# Substitutions in a nanobody against a Streptomyces cupin

The target is a cupin from Streptomyces, a member of a superfamily built around a small beta barrel. The nanobody is modelled against a site made mostly of loops.

Target sequence: MNIINPSEDRTIKTASAVMYGLAAPSQGSEQVATWKVSVIDGGESPVHVIDKDQIWMPIAGSFEFTVDGETEQISAGQALVVPAGSVRQFRSTGQPLEALVAMQAGALVSIPGTEGANPIPWAV

Starting nanobody: EVQLVESGGGLVQPGRSLTLSCAASGFTLSTVLMGWYRQAPGKQRELVAAIAGSGAYYADSVKGRFTISRDNAKNSIYLQMNSLRPEDTALYYCAAFNYNTLPWYWGQGTQVTVSS

Folding the sequences together gives this model.
Amino acid sequence: MNIINPSEDRTIKTASAVMYGLAAPSQGSEQVATWKVSVIDGGESPVHVIDKDQIWMPIAGSFEFTVDGETEQISAGQALVVPAGSVRQFRSTGQPLEALVAMQAGALVSIPGTEGANPIPWAV
Amino acid sequence: EVQLVESGGGLVQPGRSLTLSCAASGFTLSTVLMGWYRQAPGKQRELVAAIAGSGAYYADSVKGRFTISRDNAKNSIYLQMNSLRPEDTALYYCAAFNYNTLPWYWGQGTQVTVSS
Repeated sequence: MNIINPSEDRTIKTASAVMYGLAAPSQGSEQVATWKVSVIDGGESPVHVIDKDQIWMPIAGSFEFTVDGETEQISAGQALVVPAGSVRQFRSTGQPLEALVAMQAGALVSIPGTEGANPIPWAV
Repeated sequence: EVQLVESGGGLVQPGRSLTLSCAASGFTLSTVLMGWYRQAPGKQRELVAAIAGSGAYYADSVKGRFTISRDNAKNSIYLQMNSLRPEDTALYYCAAFNYNTLPWYWGQGTQVTVSS
């Protein structure tokens, strides 16, 4: 049994959000990774692809997600499945936002039109 | 200026081991994602292993045979490659990834050839 606390070395600030790593293979969860995300006001992710399913569960505020050209807003109390292989981008709706995310461990992220893929650093 | 310098490649027989090294300058290794990619002839570059914070990632094809590690005092990462196979033959690149701007910093690569 592993109780996991957020730690500085597993907290990553990006241009659009702060990612707080939780469950991951390094923390004893070999099959599932989880994290908390806090989206910065005005924050916008890159357009990207992830090779595993992700589930986004807002706990405060709302996100705008574009998935394969279709845009929807997701709010606290809902869950969004972002399928493996979809082209996605999320953005702030102008309000503070927090969400929990779950994903299969070992996922790789890539940028359309570029070569290469890298792991998600807060989920390893 | 960011620089990544690989070393440790060479010609080895199947079943043997090699250790690749990547020395970094111009940033602190403990605060970025770093890893090893490889490109075999006629194939796209693929991720082999990566290290971030206390966690590591391995491609399925190398799990149990390869180990990535980091020495913050030497500002270096390493790839221990055991039980080498001919299909591990490739040009191996050290790479670093900045999450804010998504730039890739690449070394020049070091050749690993596994052959009888």

At the start, the interface centres on target Asn118, Pro119 and Pro121. Binder Leu33 in CDR1 and Leu47 in the framework meet the first two, while Ala50 and Ala52 in CDR2 rest against the prolines. Binder Tyr37, in the framework, hydrogen-bonds to the backbone of target Ala117. Every structure and binding outcome here is computed, and none is measured.

Each candidate carries substitutions in the nanobody and is compared with the parent, the best design up to that point.

1. Leu33Arg in CDR1 is paired with Ala56Ile in CDR2. The leucine lies against target Asn118 and Pro119, and the alanine grazes target Val124. This candidate is predicted to bind far more weakly and cannot be placed reliably on the target. A long, charged side chain may suit the proline surface poorly, though either substitution could be responsible.

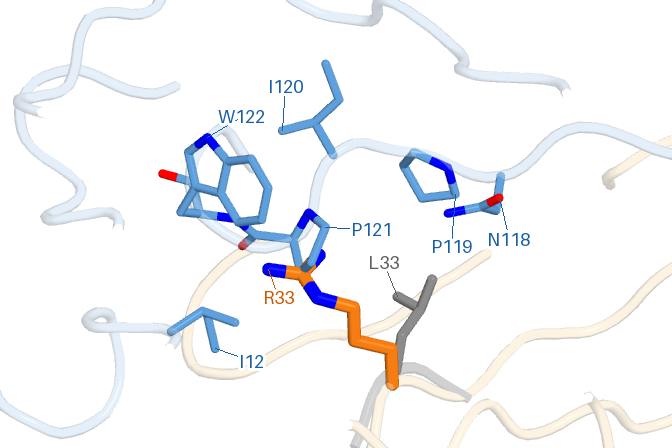
Leu33Arg is overlaid on the parent's pose near target Asn118, Pro119 and Pro121, with the old side chain gray, the new one orange and target residues blue. In every panel, a dashed line is a polar contact in that particular model; the text follows the consensus of the predictions, so the two can differ.

2. Leu33Asp alone replaces the same leucine beside target Asn118 and Pro119. It is predicted to be strongly deleterious. Again no dependable pose emerges, suggesting that this position needs nonpolar contact and tolerates charge poorly.

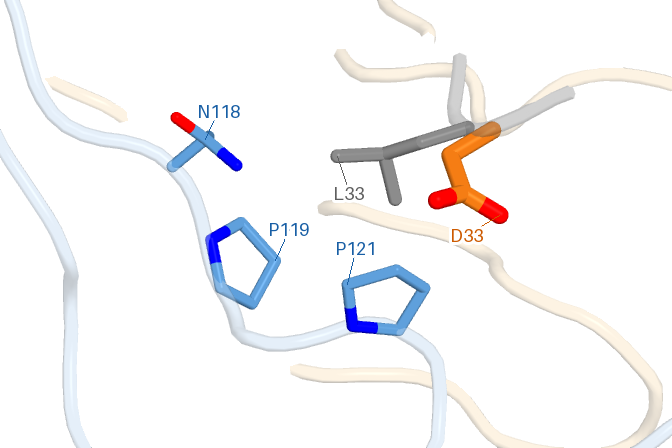
Leu33Asp is overlaid on the parent's pose beside target Asn118, Pro119 and Pro121.

3. Phe97Arg changes a CDR3 residue that only brushes target Asn118. The substitution is predicted to be neutral, so the parent stays. The arginine hydrogen-bonds to that asparagine, but binder Leu102 loses contact with target Pro46, and the two effects may cancel.

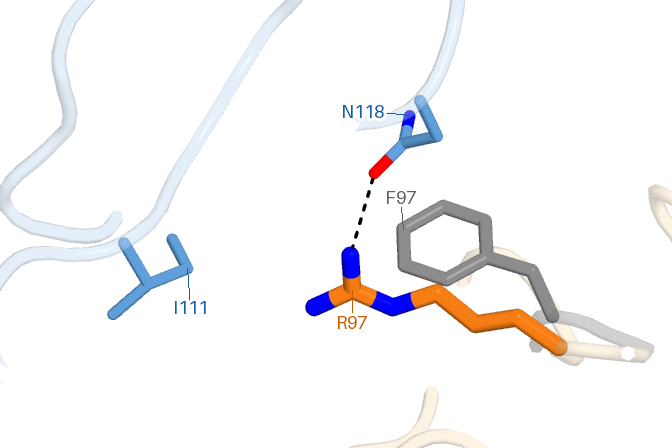
Phe97Arg is shown with target Ile111 and Asn118.

4. Gly55Asp adds an acidic side chain in CDR2, where the glycine makes marginal contact with target Ser26 and Val124. Binding is predicted to be much weaker, and the complex has no reliable arrangement. The loop may need glycine's backbone freedom, or it may have little room for a side chain.

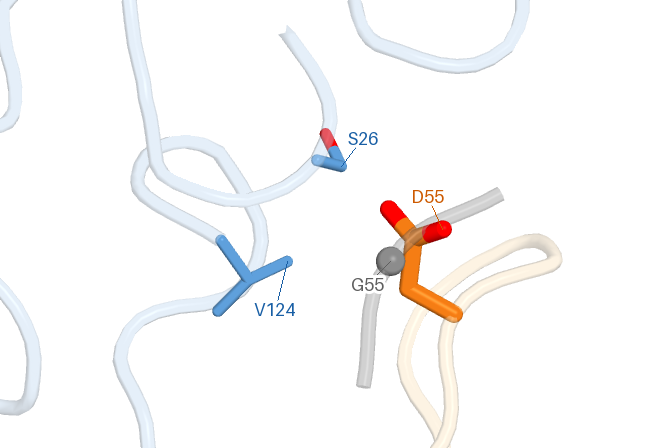
Gly55Asp is shown with target Ser26 and Val124.

5. Leu102Trp and Trp104Asn alter CDR3, where the leucine touches target Pro46 and the tryptophan touches target Asn118. The candidate is predicted to bind far more tightly and becomes the parent. Binder Trp102 keeps the proline contact and reaches target Val109 and Ile111, while binder Asn104 hydrogen-bonds to target Asn118. Binder Arg45 and Pro103 also gain contact with target Glu115 and Thr114, respectively. The pair probably matches the surface better, putting a large ring on a hydrophobic patch and an amide beside an amide.

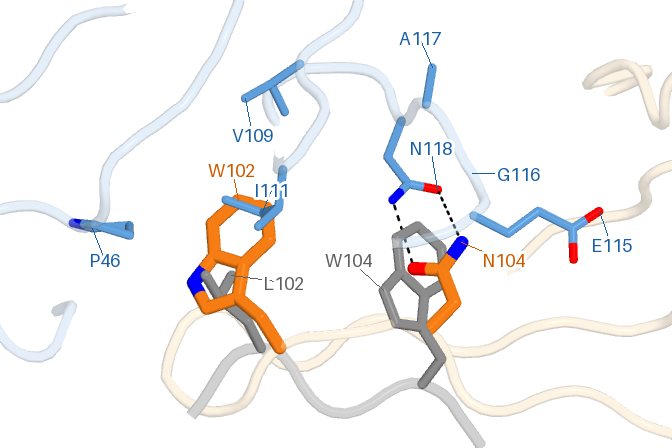
Leu102Trp and Trp104Asn are shown with target Pro46, Val109, Ile111 and Asn118.

6. Phe97Tyr and Tyr99Ala come together in CDR3. In this parent the phenylalanine meets target Asn118, and the tyrosine meets target Thr14 and Pro121. The pair is predicted to be deleterious. Binder Tyr97 extends to target Pro121, while Ala99 retains only the threonine. Binder Leu33 parts from target Asn118, and binder Arg45 from target Glu115. These losses may outweigh the gain, but neither substitution can be singled out.

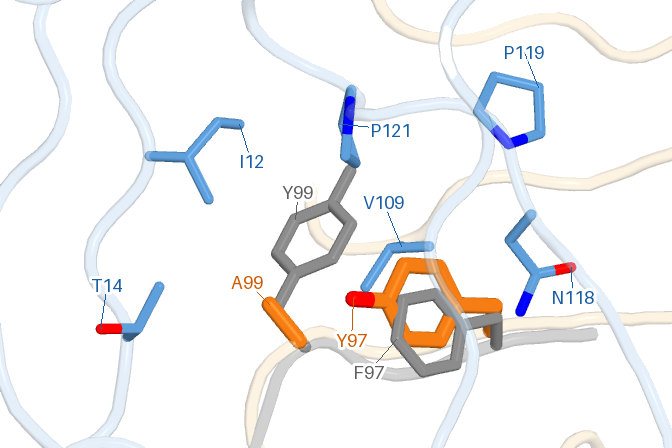
Phe97Tyr and Tyr99Ala are shown with target Thr14, Asn118 and Pro121.

7. Gly53Lys in CDR2 accompanies Phe97Met in CDR3. The glycine scarcely reaches target Asp9, and the phenylalanine rests on target Asn118. Much tighter binding is predicted, and both substitutions pass into the new parent. The lysine forms a salt bridge with target Asp9, and the methionine keeps the asparagine contact. Binder Ser54 now meets target Asp9 and Arg10 and makes a backbone hydrogen bond to target Ser26, although binder Leu33 loses target Asn118. Charge pairing plausibly anchors CDR2, but the flexible methionine may contribute too.

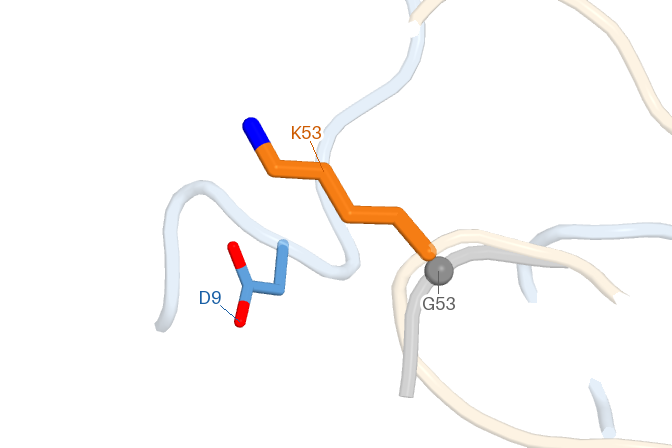
Gly53Lys is shown with target Asp9.

8. Gly55Asn in CDR2 is combined with Trp102Tyr in CDR3. The glycine skims target Ser26 and Val124, while the tryptophan spreads over target Val109, Ser110, Ile111, Gly116 and Asn118 and hydrogen-bonds to Thr114. This candidate is predicted to bind far more weakly. The asparagine sits more firmly against the glycine's neighbours, but the tyrosine keeps only target Ile111, and contacts around binder Ser54 rearrange. The smaller ring, the loss of glycine or both could be responsible.

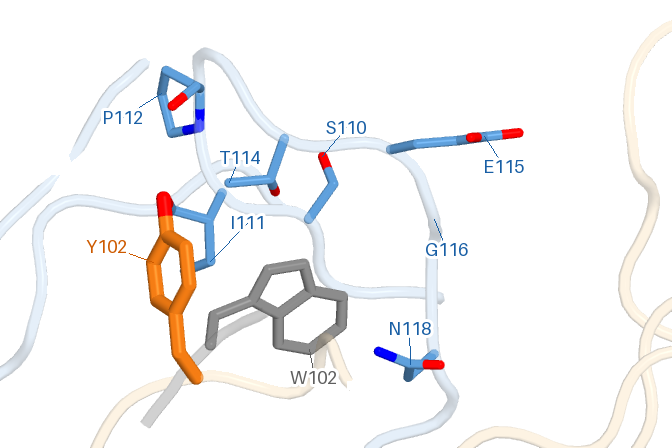
Trp102Tyr is shown with target Ser110, Ile111, Thr114 and Asn118.

9. Ala50Gln lengthens a CDR2 side chain that sits against target Pro119. It is predicted to be highly deleterious, leaving no trustworthy model of the complex. A space that fits a methyl group probably cannot take a longer, polar side chain.

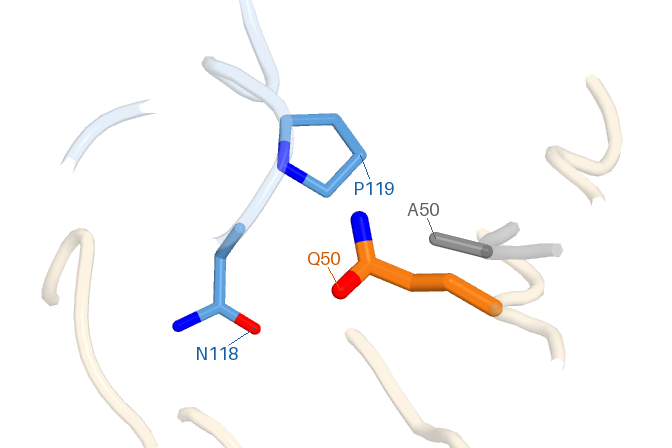
Ala50Gln is shown with target Asn118 and Pro119.

10. Ser54Tyr replaces the CDR2 serine that touches target Asp9 and Arg10 and makes a backbone hydrogen bond to target Ser26. The candidate is predicted to bind more weakly. The tyrosine touches the same residues without that bond, and binder Leu33 loses contact with target Pro121. The rigid ring may shift the loop while offering little in return.

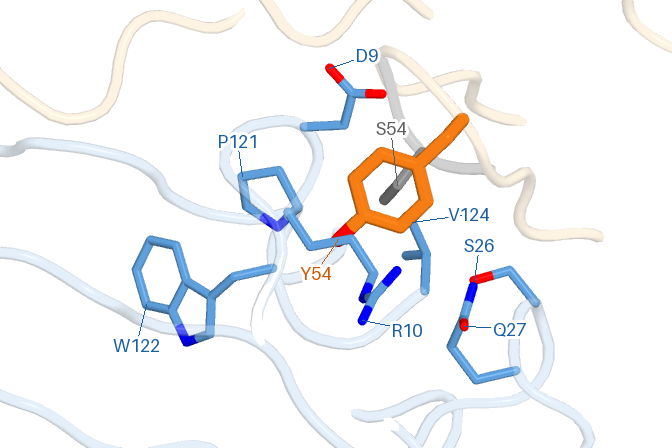
Ser54Tyr is shown with target Asp9, Arg10 and Ser26.

11. Tyr57Met exchanges the CDR2 ring lying across target Gly106, Leu108 and Pro119. Predicted binding is far weaker. The methionine keeps these partners and adds target Val124, so local contacts do not explain the result. Binder Tyr37 loses target Gly116 and binder Trp102 loses target Thr114, hinting that the ring helps orient the whole nanobody.

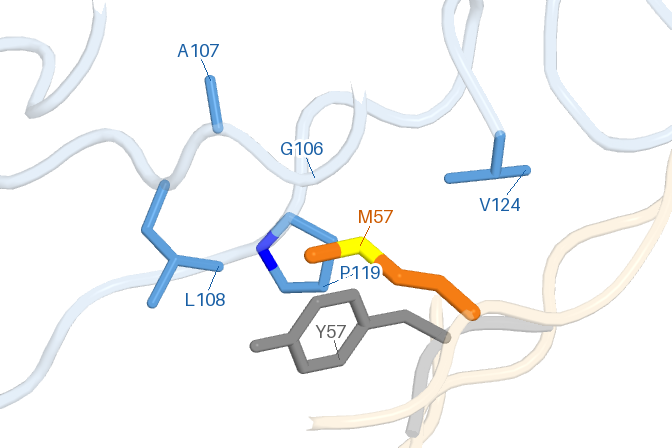
Tyr57Met is shown with target Gly106, Leu108, Pro119 and Val124.

12. Leu33His in CDR1 is joined by Asn104Met in CDR3. The leucine contacts target Pro119 and Pro121, and the asparagine hydrogen-bonds to target Asn118. Together they are predicted to be strongly deleterious. The histidine meets target Asn118 and Pro119 but misses Pro121, and the methionine touches target Asn118 without a hydrogen bond. Other contacts shift across the interface. Either substitution may be a mismatch, since one brings polarity to the prolines and the other removes it beside an amide.

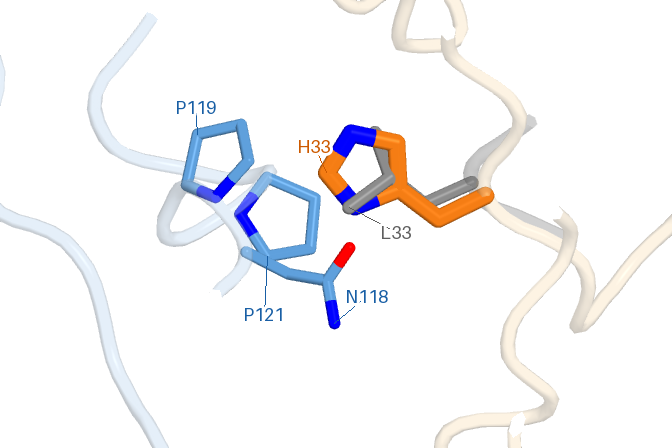
Leu33His is shown with target Asn118, Pro119 and Pro121.

13. Tyr99Gly removes a CDR3 ring that, in this parent, leans on target Pro121 and Trp122. The candidate is predicted to bind much more weakly. The glycine makes no lasting contact, and hydrogen bonds disappear between binder Asn100 and the backbone of target Ala15, and between binder Trp102 and target Thr114. In this setting, the ring appears to steady CDR3.

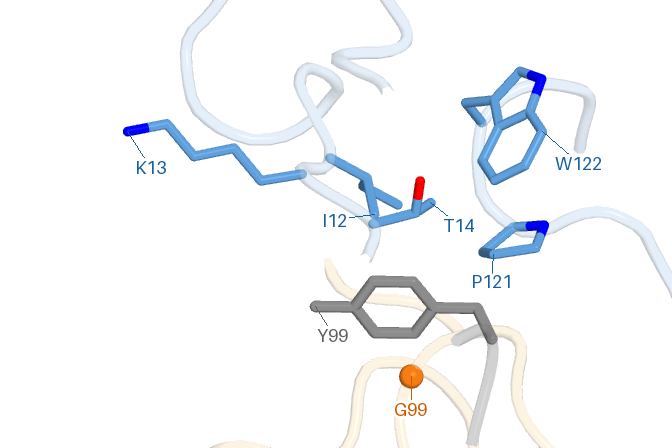
Tyr99Gly is shown with target Ile12, Thr14, Pro121 and Trp122.

14. Pro103Leu changes a CDR3 residue in contact with target Thr114. It is predicted to be beneficial and is carried forward. The leucine keeps that contact and adds target Ile111. Binder Leu33, Met97 and Trp102 gain target Asn118, Pro121 and Pro46, respectively, while some interactions lapse, including the tryptophan's hydrogen bond. Better coverage of the hydrophobic patch, perhaps helped by a freer backbone, is a likely reason.

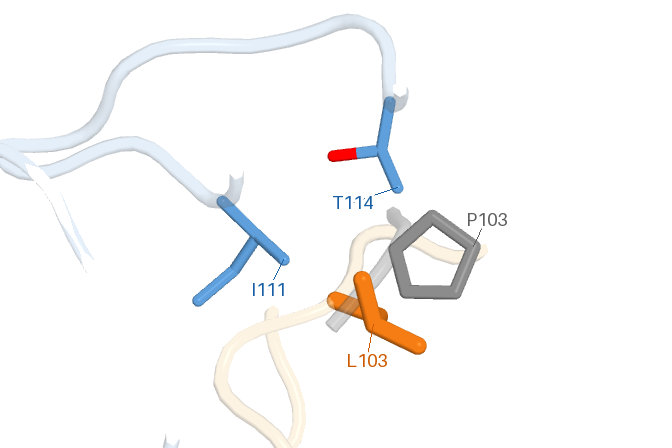
Pro103Leu is shown with target Ile111 and Thr114.

15. Tyr99Gly is now made in the parent carrying Leu103, where the tyrosine touches target Ile12 and Pro121. Predicted binding is essentially unchanged, and the parent is retained. The glycine only grazes target Thr14, but binder Val32 takes up the ring's former partners. That compensation may explain the contrast with candidate 13, and it illustrates how a substitution's effect can depend on the surrounding sequence.

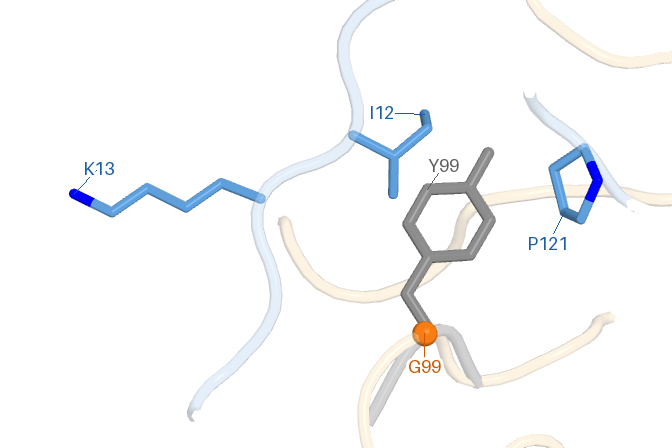
Tyr99Gly is shown with target Ile12, Lys13 and Pro121.

16. Ser54Arg in CDR2 is paired with Tyr99Gly in CDR3. The serine engages target Asp9, Arg10 and Ser26, and the tyrosine meets target Ile12 and Pro121. The combination is predicted to be neutral and is not kept. The arginine lacks the bond to target Ser26 and forms a salt bridge with target Asp9, while binder Lys53 loses its own. Binder Val32 again fills in for the ring. One salt bridge seems simply to replace another.

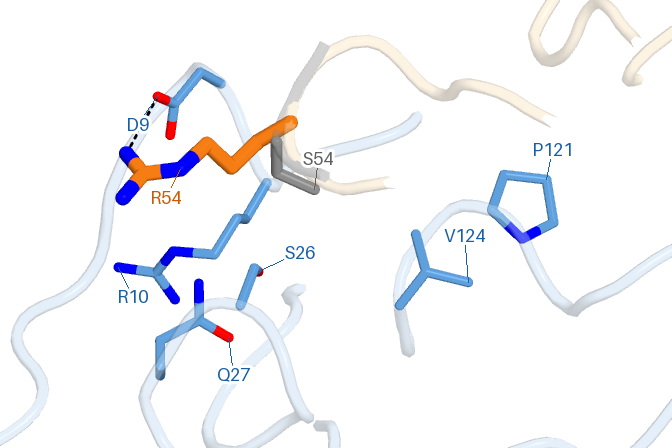
Ser54Arg is shown with target Asp9, Arg10 and Ser26.

The best design overall is candidate 14, which carries Gly53Lys, Phe97Met, Leu102Trp, Pro103Leu and Trp104Asn. It is predicted to bind far more tightly than the starting nanobody, and its interface is modelled with confidence.

Final nanobody: EVQLVESGGGLVQPGRSLTLSCAASGFTLSTVLMGWYRQAPGKQRELVAAIAKSGAYYADSVKGRFTISRDNAKNSIYLQMNSLRPEDTALYYCAAMNYNTWLNYWGQGTQVTVSS

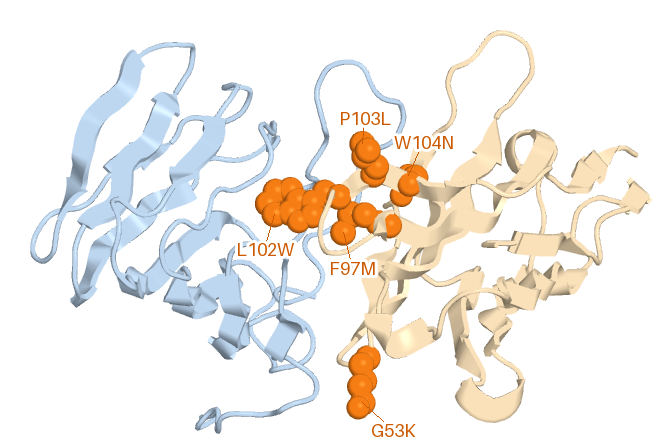
The whole final complex is shown with the target pale blue, the binder pale orange and the side chains that differ from the start as orange spheres.

The predictions favor a binder that covers target Pro119 and Pro121 with nonpolar surface, using leucine at binder position 33, small alanines at 50 and 52, and tyrosine's ring at 57. Target Asn118 is matched by hydrogen bonds from binder Tyr37 and Asn104. The patch around target Pro46, Val109 and Ile111 favors bulky hydrophobic residues, here binder Trp102 and Leu103. Target Asp9 and Glu115 pair with positive charges from binder Lys53 and Arg45. Of the retained substitutions, only Pro103Leu is assessed alone, so the others are supported as pairs.

The predictions argue against charge at binder position 33, a long polar side chain at 50, an aromatic ring at 54, replacing Gly55 and removing the ring at 57. A second positive charge near target Asp9 brings no evident gain, and binder Tyr99 looks dispensable only when another residue can cover its part of the target.